An exposed strand edge poses a double chemical problem: its backbone needs hydrogen-bond partners, while the greasy side chains around it need cover. This site on the ribosomal protein S18 acetylase RimI, from Alphaproteobacteria, combined such an edge with an N-terminal tail and a helix bearing both charges.

Target sequence: MCPTFAIRLADVNDAACIARLMIGMGFNHTPKEIERRWALISGEIDHVFLAEEGETPVGLLAIHVAPLLFYPEPIARISTLVVEPSKRKQGIGRALVNAAVSLAREAGCDTIELTTGIARKEAHAFYEAIGFQNSALRMSRRI

Starting minibinder, 89 residues: MKRRVRVAVVDEDEDEFLSYLDLDEEEYKEVREFIRELRKAKSLEEAEKIAEEYSPKFYKIYEGLKEQWETGKNLYIVAYYVPKGKQSQ

Here is the predicted structure of the unmutated complex.
Amino acid sequence: MCPTFAIRLADVNDAACIARLMIGMGFNHTPKEIERRWALISGEIDHVFLAEEGETPVGLLAIHVAPLLFYPEPIARISTLVVEPSKRKQGIGRALVNAAVSLAREAGCDTIELTTGIARKEAHAFYEAIGFQNSALRMSRRI
Amino acid sequence: MKRRVRVAVVDEDEDEFLSYLDLDEEEYKEVREFIRELRKAKSLEEAEKIAEEYSPKFYKIYEGLKEQWETGKNLYIVAYYVPKGKQSQ
């Protein structure tokens, strides 16, 4: 009796698998760096989901949920979504986003946002297929 | 932190919850062990015996997973925080 996969809440003890999954996004984070950063975040605001096949981690999603002073509802933002390349297009990414949406709804959000690179066409198609719309430009400046 | 954890069995194809429970953190640890033990079962008979060894409330999770055995649906399990206070269904 085996579900296809499971999506669970991560904690600091998952630092090694998180570091491994992030390599696929081009980040070389050590488990110790992940642990240190975990101590800096709030468990009420920052949440990490892990997707697992059996006990093998195959994807993650990080989401930030916080109020903004001049908005009536809190804002939910996906900061990271990674699925192992060999496991993509098997519904894991959609399930991770659905988990994030469920958490955001329970927190009182009516909107969930993300930022993706302009050149990442497969990511754009994925998010559009599950209901996201291009709504704003993100502008940045080095300081 | 007084949040509950919702654990749901989800129909992957329809994105619909087949069953769910709202659990405190200790119960959440227990249900994760229950699910791990269910993965070892090679038959519905074995799975039922395992389910009998855990809290009766976890039968809602087992019942959802049992539907996979009986129908071949694609299922997954999800856990996320929900606010404490208002009752579960």
């Amino acid at each position: 009796m085996c579900p296809t996969f499971a999506i669970r809440l991560a904690d600091v003890n998952d630092a090694a698998c998180i570091a491994r999954l992030m390599i696929g996004m081009g980040f070389n984070h050590t488990p110790k760096e992940i642990e240190r950063r975990w101590a800096l975040i709030s468990g009420e605001i920052d949440h990490v989901f892990l997707a697992e096949e059996g006990e093998t981690p195959v994807g993650l999603l990080a989401i930030h949920v916080a109020p903004l002073l001049f908005y009536p509802e809190p804002i939910a933002r996906i900061s990271t979504l990674v699925v192992e390349p060999s496991k993509r297009k098997q519904g894991i990414g959609r399930a991770l986003v659905n988990a994030a949406v469920s958490l955001a709804r329970e927190a009182g959000c009516d909107t969930i946002e993300l930022t993706t690179g302009i050149a990442r066409k497969e990511a754009h198609a994925f998010y559009e297929a599950i209901g996201f719309q291009n709504s704003a430009l993100r502008m940045s400046r080095r300081i | 932190m007084k949040r509950r954890v919702r654990v749901a069995v989800v129909d992957e194809d329809e994105d619909e919850f087949l069953s769910y429970l709202d659990l405190d953190e200790e119960e959440y640890k227990e249900v994760r062990e229950f699910i791990r033990e269910l993965r070892k079962a090679k038959s519905l008979e074995e799975a039922e015996k395992i389910a009998e060894e855990y809290s009766p409330k976890f039968y809602k999770i087992y019942e959802g997973l049992k539907e996979q055995w009986e129908t071949g649906k694609n299922l997954y399990i999800v856990a996320y925080y929900v606010p404490k206070g208002k009752q579960s269904q």

The binder's third strand initially paired with the backbone of target Thr4, Phe5 and Ile7, while its helices met the tail. Each candidate below added mutations to the running best, at first this starting binder. Every structure was predicted and every binding outcome inferred from those predictions, with nothing measured.

## Candidate 1

With R32Q and Q68W, computed binding went down, and the binder's placement became uncertain. Removing Arg32 could have eased repulsion from target Arg8, but Gln68, on the third helix, had hydrogen-bonded to the backbone of target Cys2, where bulky tryptophan may have fitted poorly.

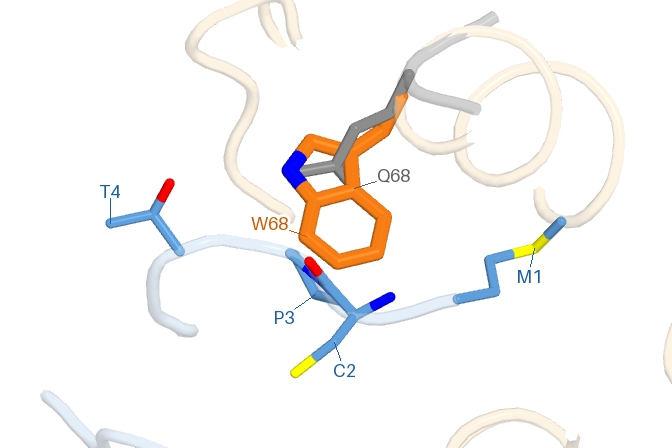
Q68W near target Met1, Cys2 and Pro3, with the old side chain gray, the new one orange and target residues blue. Throughout, dashed lines are the polar contacts of just the one model drawn; the text goes by what most predictions agree on, which may be fewer bonds.

## Candidate 2

E12S and Y28I sent computed binding far down, leaving no reliable arrangement. Loop residue Glu12 had rested against target Phe5, and helical Tyr28 had grazed target Arg8 and Leu9. The shorter replacements may have lacked the reach.

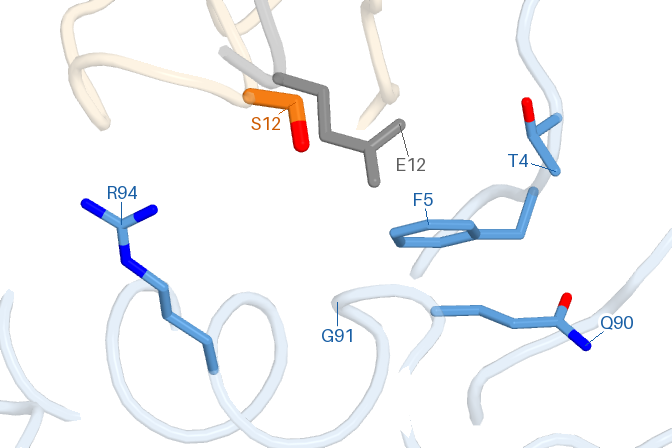
E12S beside target Thr4, Phe5 and Arg94.

## Candidate 3

Computed binding dropped steeply with R3F and L65F. Binder Arg3 had hydrogen-bonded to the backbone of target Gly43, which a phenyl ring cannot do. Binder Leu65 had nestled against target Met1 and Pro3, perhaps too snugly for a ring, though no dependable complex emerged to show it.

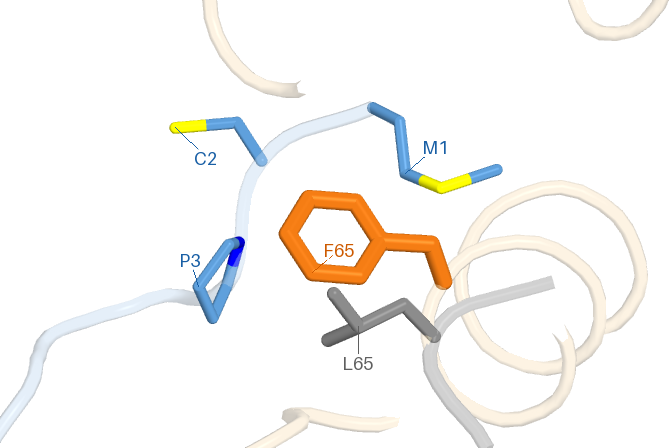
L65F near target Met1, Cys2 and Pro3.

## Candidate 4

Y76W, V78F and Y81V, all on the pairing strand, drove computed binding far down. Binder Tyr76 had covered target Phe5, Ile7 and Ala95, while Val78 met target Ile7 and Ala99. The new docking was unresolved, but enlarging two side chains on the same strand face may have caused crowding.

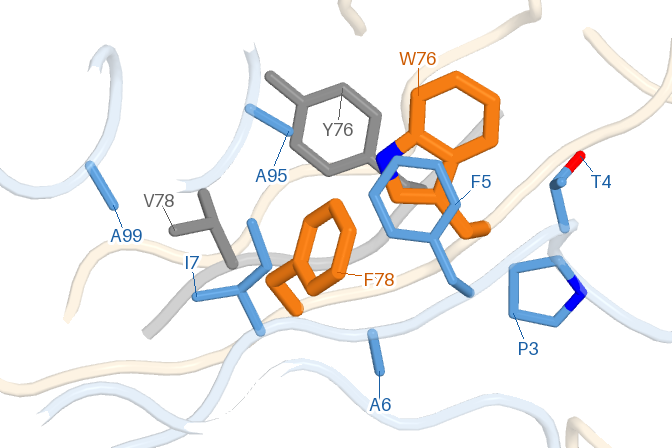
Y76W and V78F with target Phe5, Ile7, Ala95 and Ala99.

## Candidate 5

R39N and Q68N left computed binding about level. Binder Asn39 kept arginine's contact with target Cys2 but lost target Gly54, and Asn68 lacked glutamine's hydrogen bond. New hydrogen bonds from binder Glu12 and Tyr28 may have compensated. The starting design remained the running best.

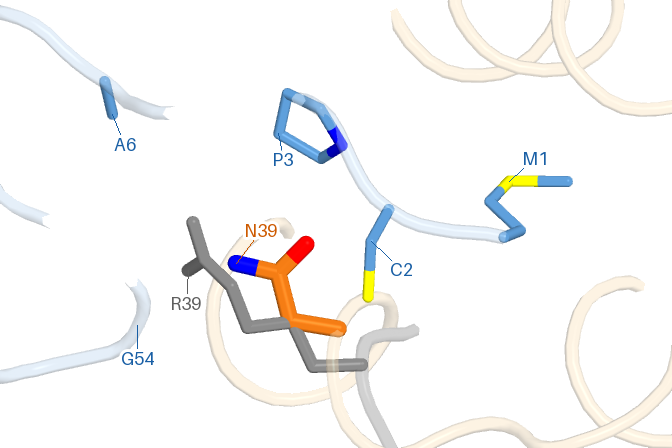
R39N near target Cys2, Pro3 and Gly54.

## Candidate 6

After Y76Q, V78L and Y81F, computed binding fell sharply, and the binder had no clear position. Polar glutamine plausibly made a poor substitute for Tyr76's ring over target Phe5 and Ile7, although the other mutations could have contributed.

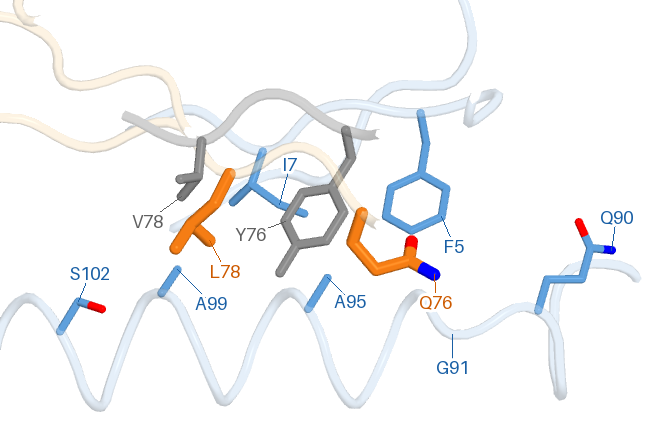
Y76Q and V78L among target Phe5, Ile7, Ala95 and Ala99.

## Candidate 7

A8S and P83L took computed binding far down, with no trustworthy fit. Binder Ala8 had made no lasting target contact, whereas Pro83 had leaned on target Glu106. Losing proline's rigidity may have loosened that loop, or serine may have disturbed the first strand.

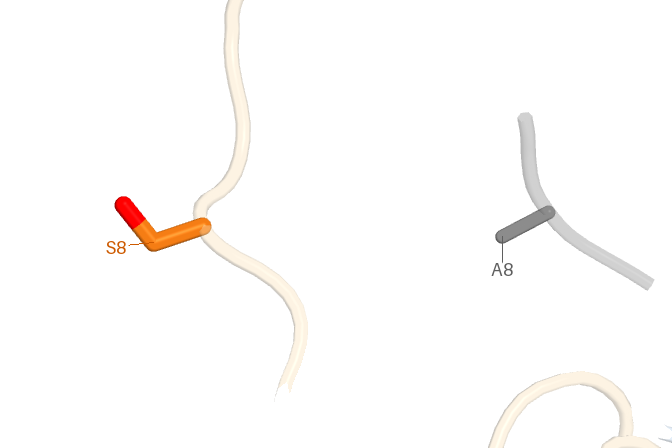
A8S, with no target residue close enough to draw.

## Candidate 8

Computed binding went up with F17R and K86R, and both entered the running best. Loop residue Lys86 had lacked a steady partner, but Arg86 formed a salt bridge with target Glu73, hydrogen-bonded to the backbone of target Pro72 and lay against target Pro74. Arginine's broad, charged tip suits such combined duties.

Binder Phe17 had brushed target Ser102, while Arg17 held no regular contact. The binder also shifted, bringing its Glu14 into a salt bridge with target Arg94, so neither mutation could take sole credit.

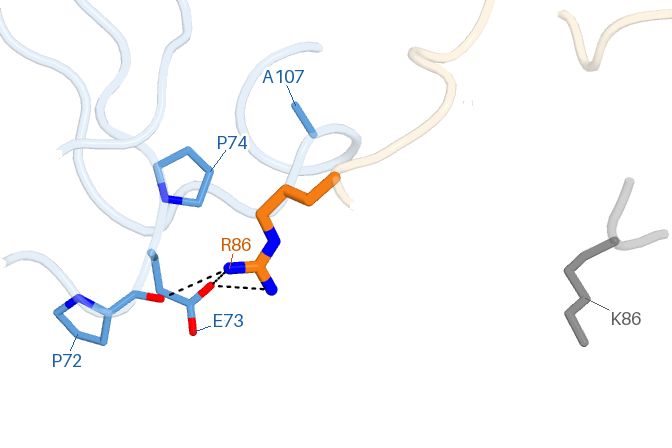
K86R beside target Pro72, Glu73 and Pro74.

## Candidate 9

I77F, A79V and Y81F made little difference to computed binding and were not kept. Binder Phe77 added contact with target Ala6, and position 81 still only skimmed target Leu9. The backbone bonds to target Phe5 and Ile7 survived, which may explain the tolerance.

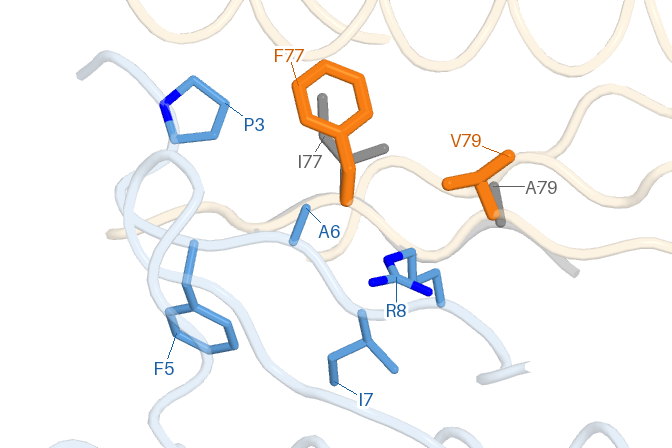
I77F and A79V along target Pro3, Phe5, Ala6 and Ile7.

## Candidate 10

K73W, Y76I and V82H pulled computed binding down heavily, leaving the complex ill defined. Loop residues Lys73 and Val82 had sat by target Met1 and Glu106, respectively. Binder Tyr76 had by now added a hydrogen bond to target Asn98, and isoleucine offered neither its hydroxyl nor its flat ring.

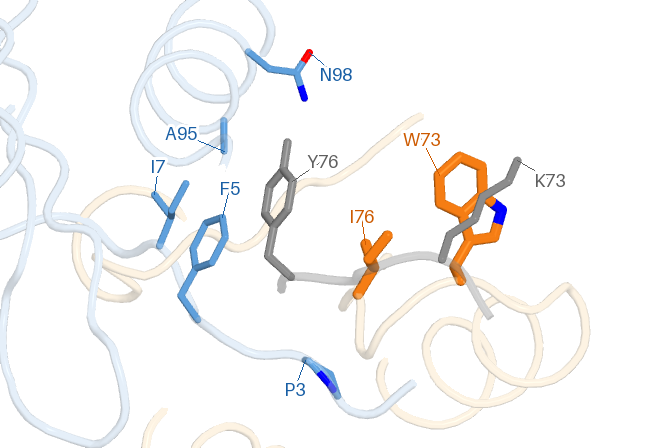
Y76I and K73W with target Pro3, Phe5, Ile7 and Asn98.

## Candidate 11

With K57I, Y81F and R86Q, computed binding rose, and all three were carried forward. Helical position 57 still had no consistent target contact, and Phe81 grazed target Leu9 as tyrosine had. Binder Gln86 gave up arginine's interactions to rest on target Ala107, while binder Arg36 gained a salt bridge with target Glu55. These exchanges did not clearly explain the rise.

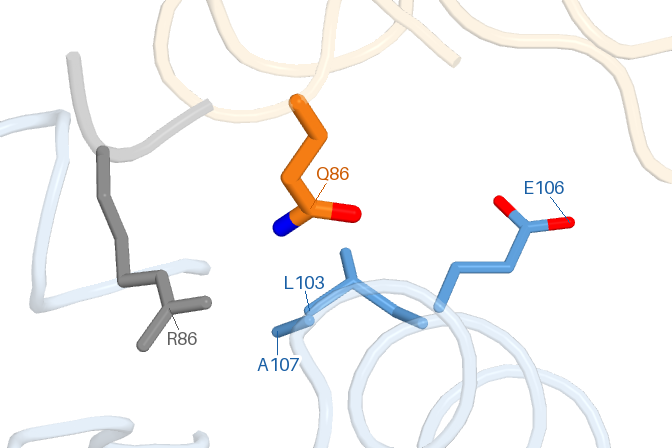
R86Q near target Leu103, Glu106 and Ala107.

## Candidate 12

Computed binding plunged with Y76M and P83T, and the binder could not be placed reliably. Flexible methionine may have covered target Phe5, Ile7 and Ala95 less well than tyrosine. Threonine also replaced a rigid proline that had been touching target His47.

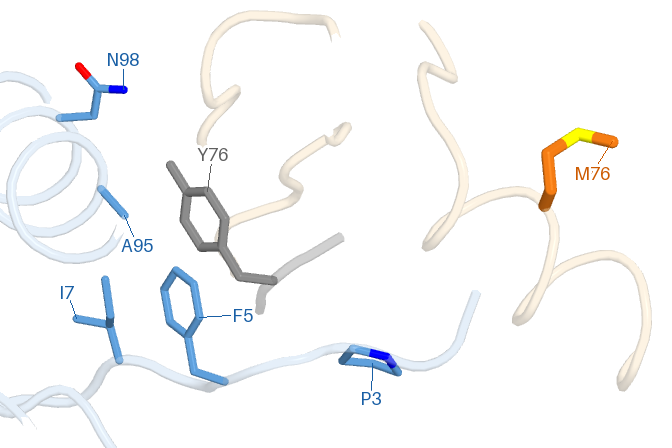
Y76M with target Phe5, Ile7, Ala95 and Asn98.

## Candidate 13

Y76G and I77A brought computed binding far down, with no settled docking. They stripped away the side chains covering target Pro3, Phe5 and Ile7. Glycine and alanine also favor strands less, so backbone pairing may have suffered too.

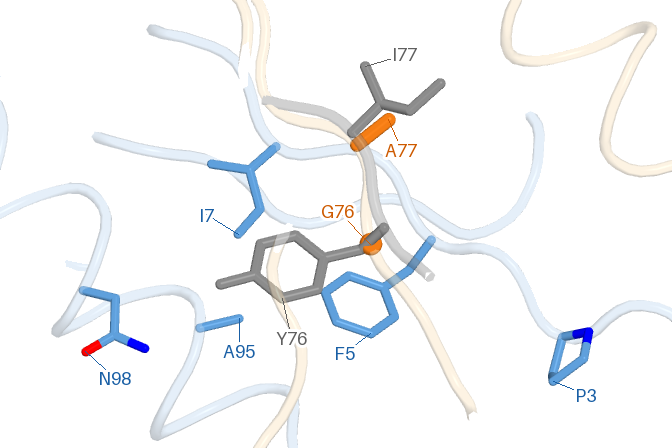
I77A and Y76G near target Pro3, Phe5 and Ile7.

## Candidate 14

L38A, Y76F and I77S produced a large fall in computed binding and an uncertain complex. Helical Leu38 had only skirted the target's tail. Binder Phe76 kept a ring without the hydroxyl, and serine replaced the hydrophobic Ile77 that had met target Pro3. Any of these losses could have mattered.

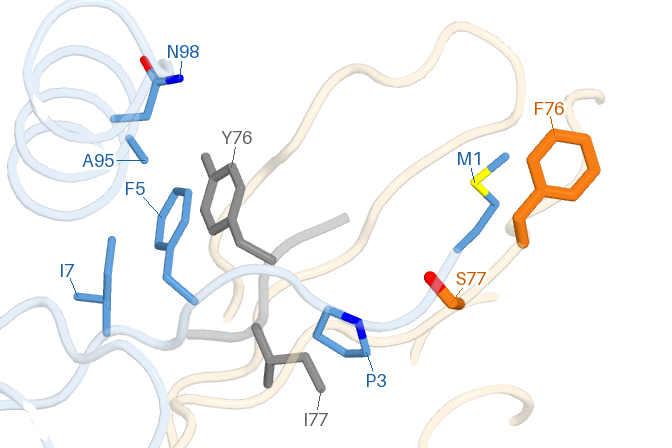
Y76F and I77S with target Pro3, Phe5, Ile7 and Asn98.

## Candidate 15

Computed binding went far down with I77F and F81L. Binder Phe77 kept the strand pairing and again reached target Ala6, while Leu81 stayed in faint contact with target Leu9, so the contacts explained little. Since candidate 9 had tolerated I77F, suspicion fell on F81L, although the backgrounds differed.

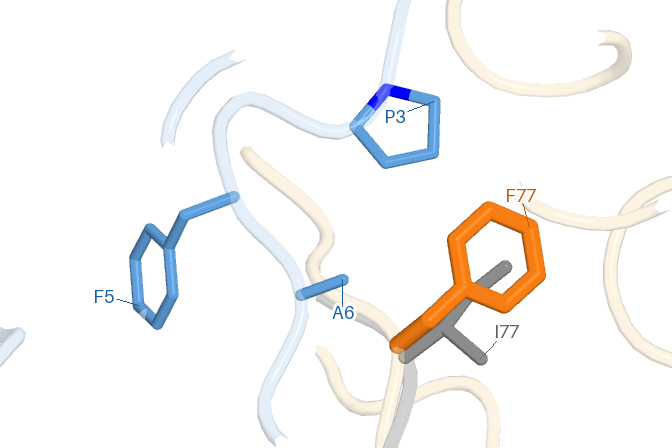
I77F beside target Pro3, Phe5 and Ala6.

## Candidate 16

L75Y and A79G lowered computed binding greatly, leaving the binder's position in doubt. Both original residues had made backbone hydrogen bonds, to target Thr4 and Ile7 respectively. Glycine may have made the strand too flexible, or tyrosine may have crowded the target's tail.

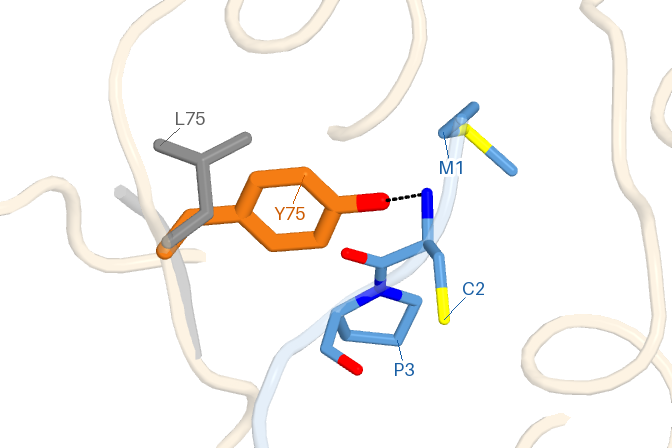
L75Y near target Met1, Cys2 and Pro3.

## Candidate 17

R39V and A79L moved computed binding up and joined the running best. On the first helix, Arg39 had hydrogen-bonded to the backbone of target Thr4 and touched target Glu53. Valine instead settled against target Pro3, Thr4 and Phe5, a largely nonpolar patch that plausibly suited it. Binder Leu79 preserved the backbone bond to target Ile7, and binder Arg36 switched its salt bridge from target Glu55 to Glu52. Neither mutation was tested alone.

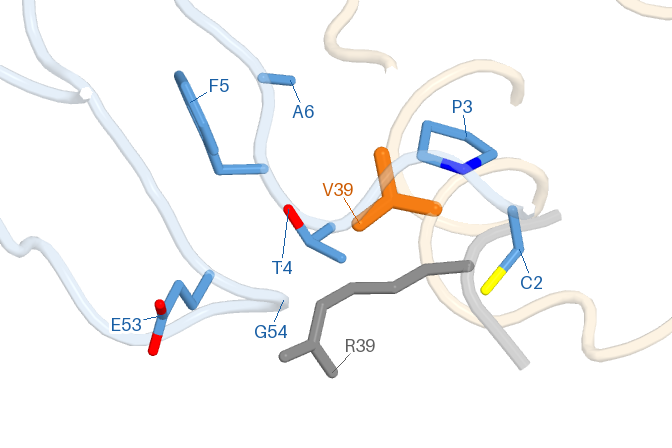
R39V beside target Pro3, Thr4 and Phe5.

## Candidate 18

With W69F and Y80Q, computed binding went down, so neither was kept. The smaller ring at helical position 69 lost target Pro3. On the pairing strand, Gln80 still met target Leu9, Phe49 and Leu103, but lacked tyrosine's hydrogen bonds to target Ser102 and Leu103 and its contact with target Glu106. Either mutation could account for the decline.

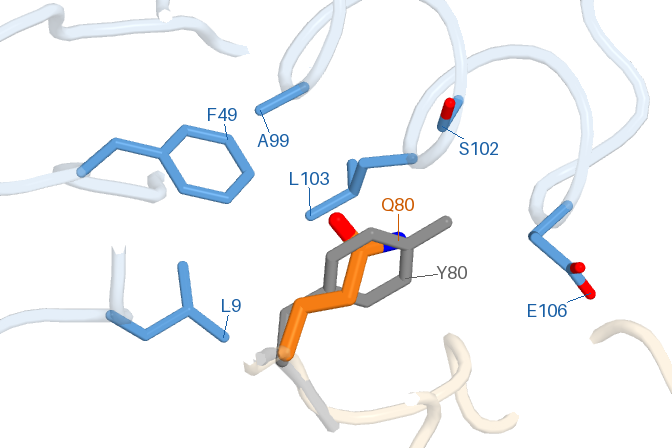
Y80Q among target Leu9, Phe49, Ser102 and Leu103.

## What the predictions favor

Candidate 17 was the overall best, with computed binding far above the start. It carried F17R, R39V, K57I, A79L, Y81F and K86Q, and its interface was predicted with confidence.

Final sequence: MKRRVRVAVVDEDEDERLSYLDLDEEEYKEVREFIRELVKAKSLEEAEKIAEEYSPIFYKIYEGLKEQWETGKNLYIVLYFVPKGQQSQ

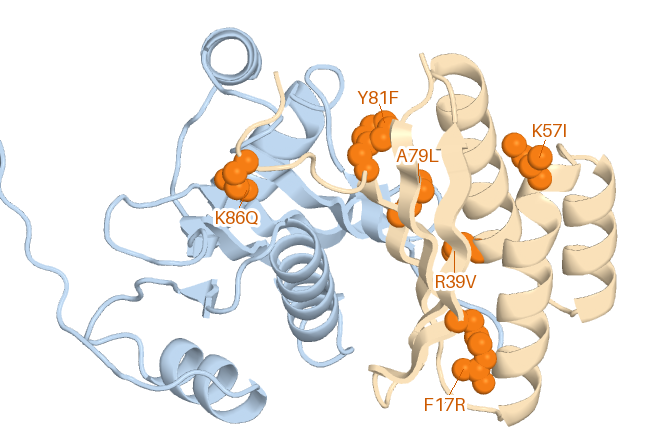
The final complex, with the target pale blue, the binder pale orange and side chains that differ from the start as orange spheres.

The predictions favor a binder strand at positions 75 to 79 paired with the backbone of target Thr4, Phe5 and Ile7. Its side chains should combine hydrophobic cover with hydrogen bonding: Tyr76 over target Phe5, Ile7 and Ala95, reaching Asn98, and Tyr80 against target Leu9, Phe49 and Leu103, reaching Ser102. Every candidate replacing Tyr76 lost much computed binding, though always with other mutations present.

Elsewhere on the binder, they favor a substantial hydrophobic residue at 77, an aromatic at 81 and Pro83 beside the target helix. Binder Val39, Leu65 and Trp69 supplied nonpolar cover for target Pro3, while binder Arg6 and Glu14 paired with the opposite charges of target Glu106 and Arg94.

Because mutations came in groups, the cautions are inferences too: avoid glycine in the pairing strand, small or polar residues at 77, enlarging 76 and 78 together, and giving up Tyr76 or Tyr80.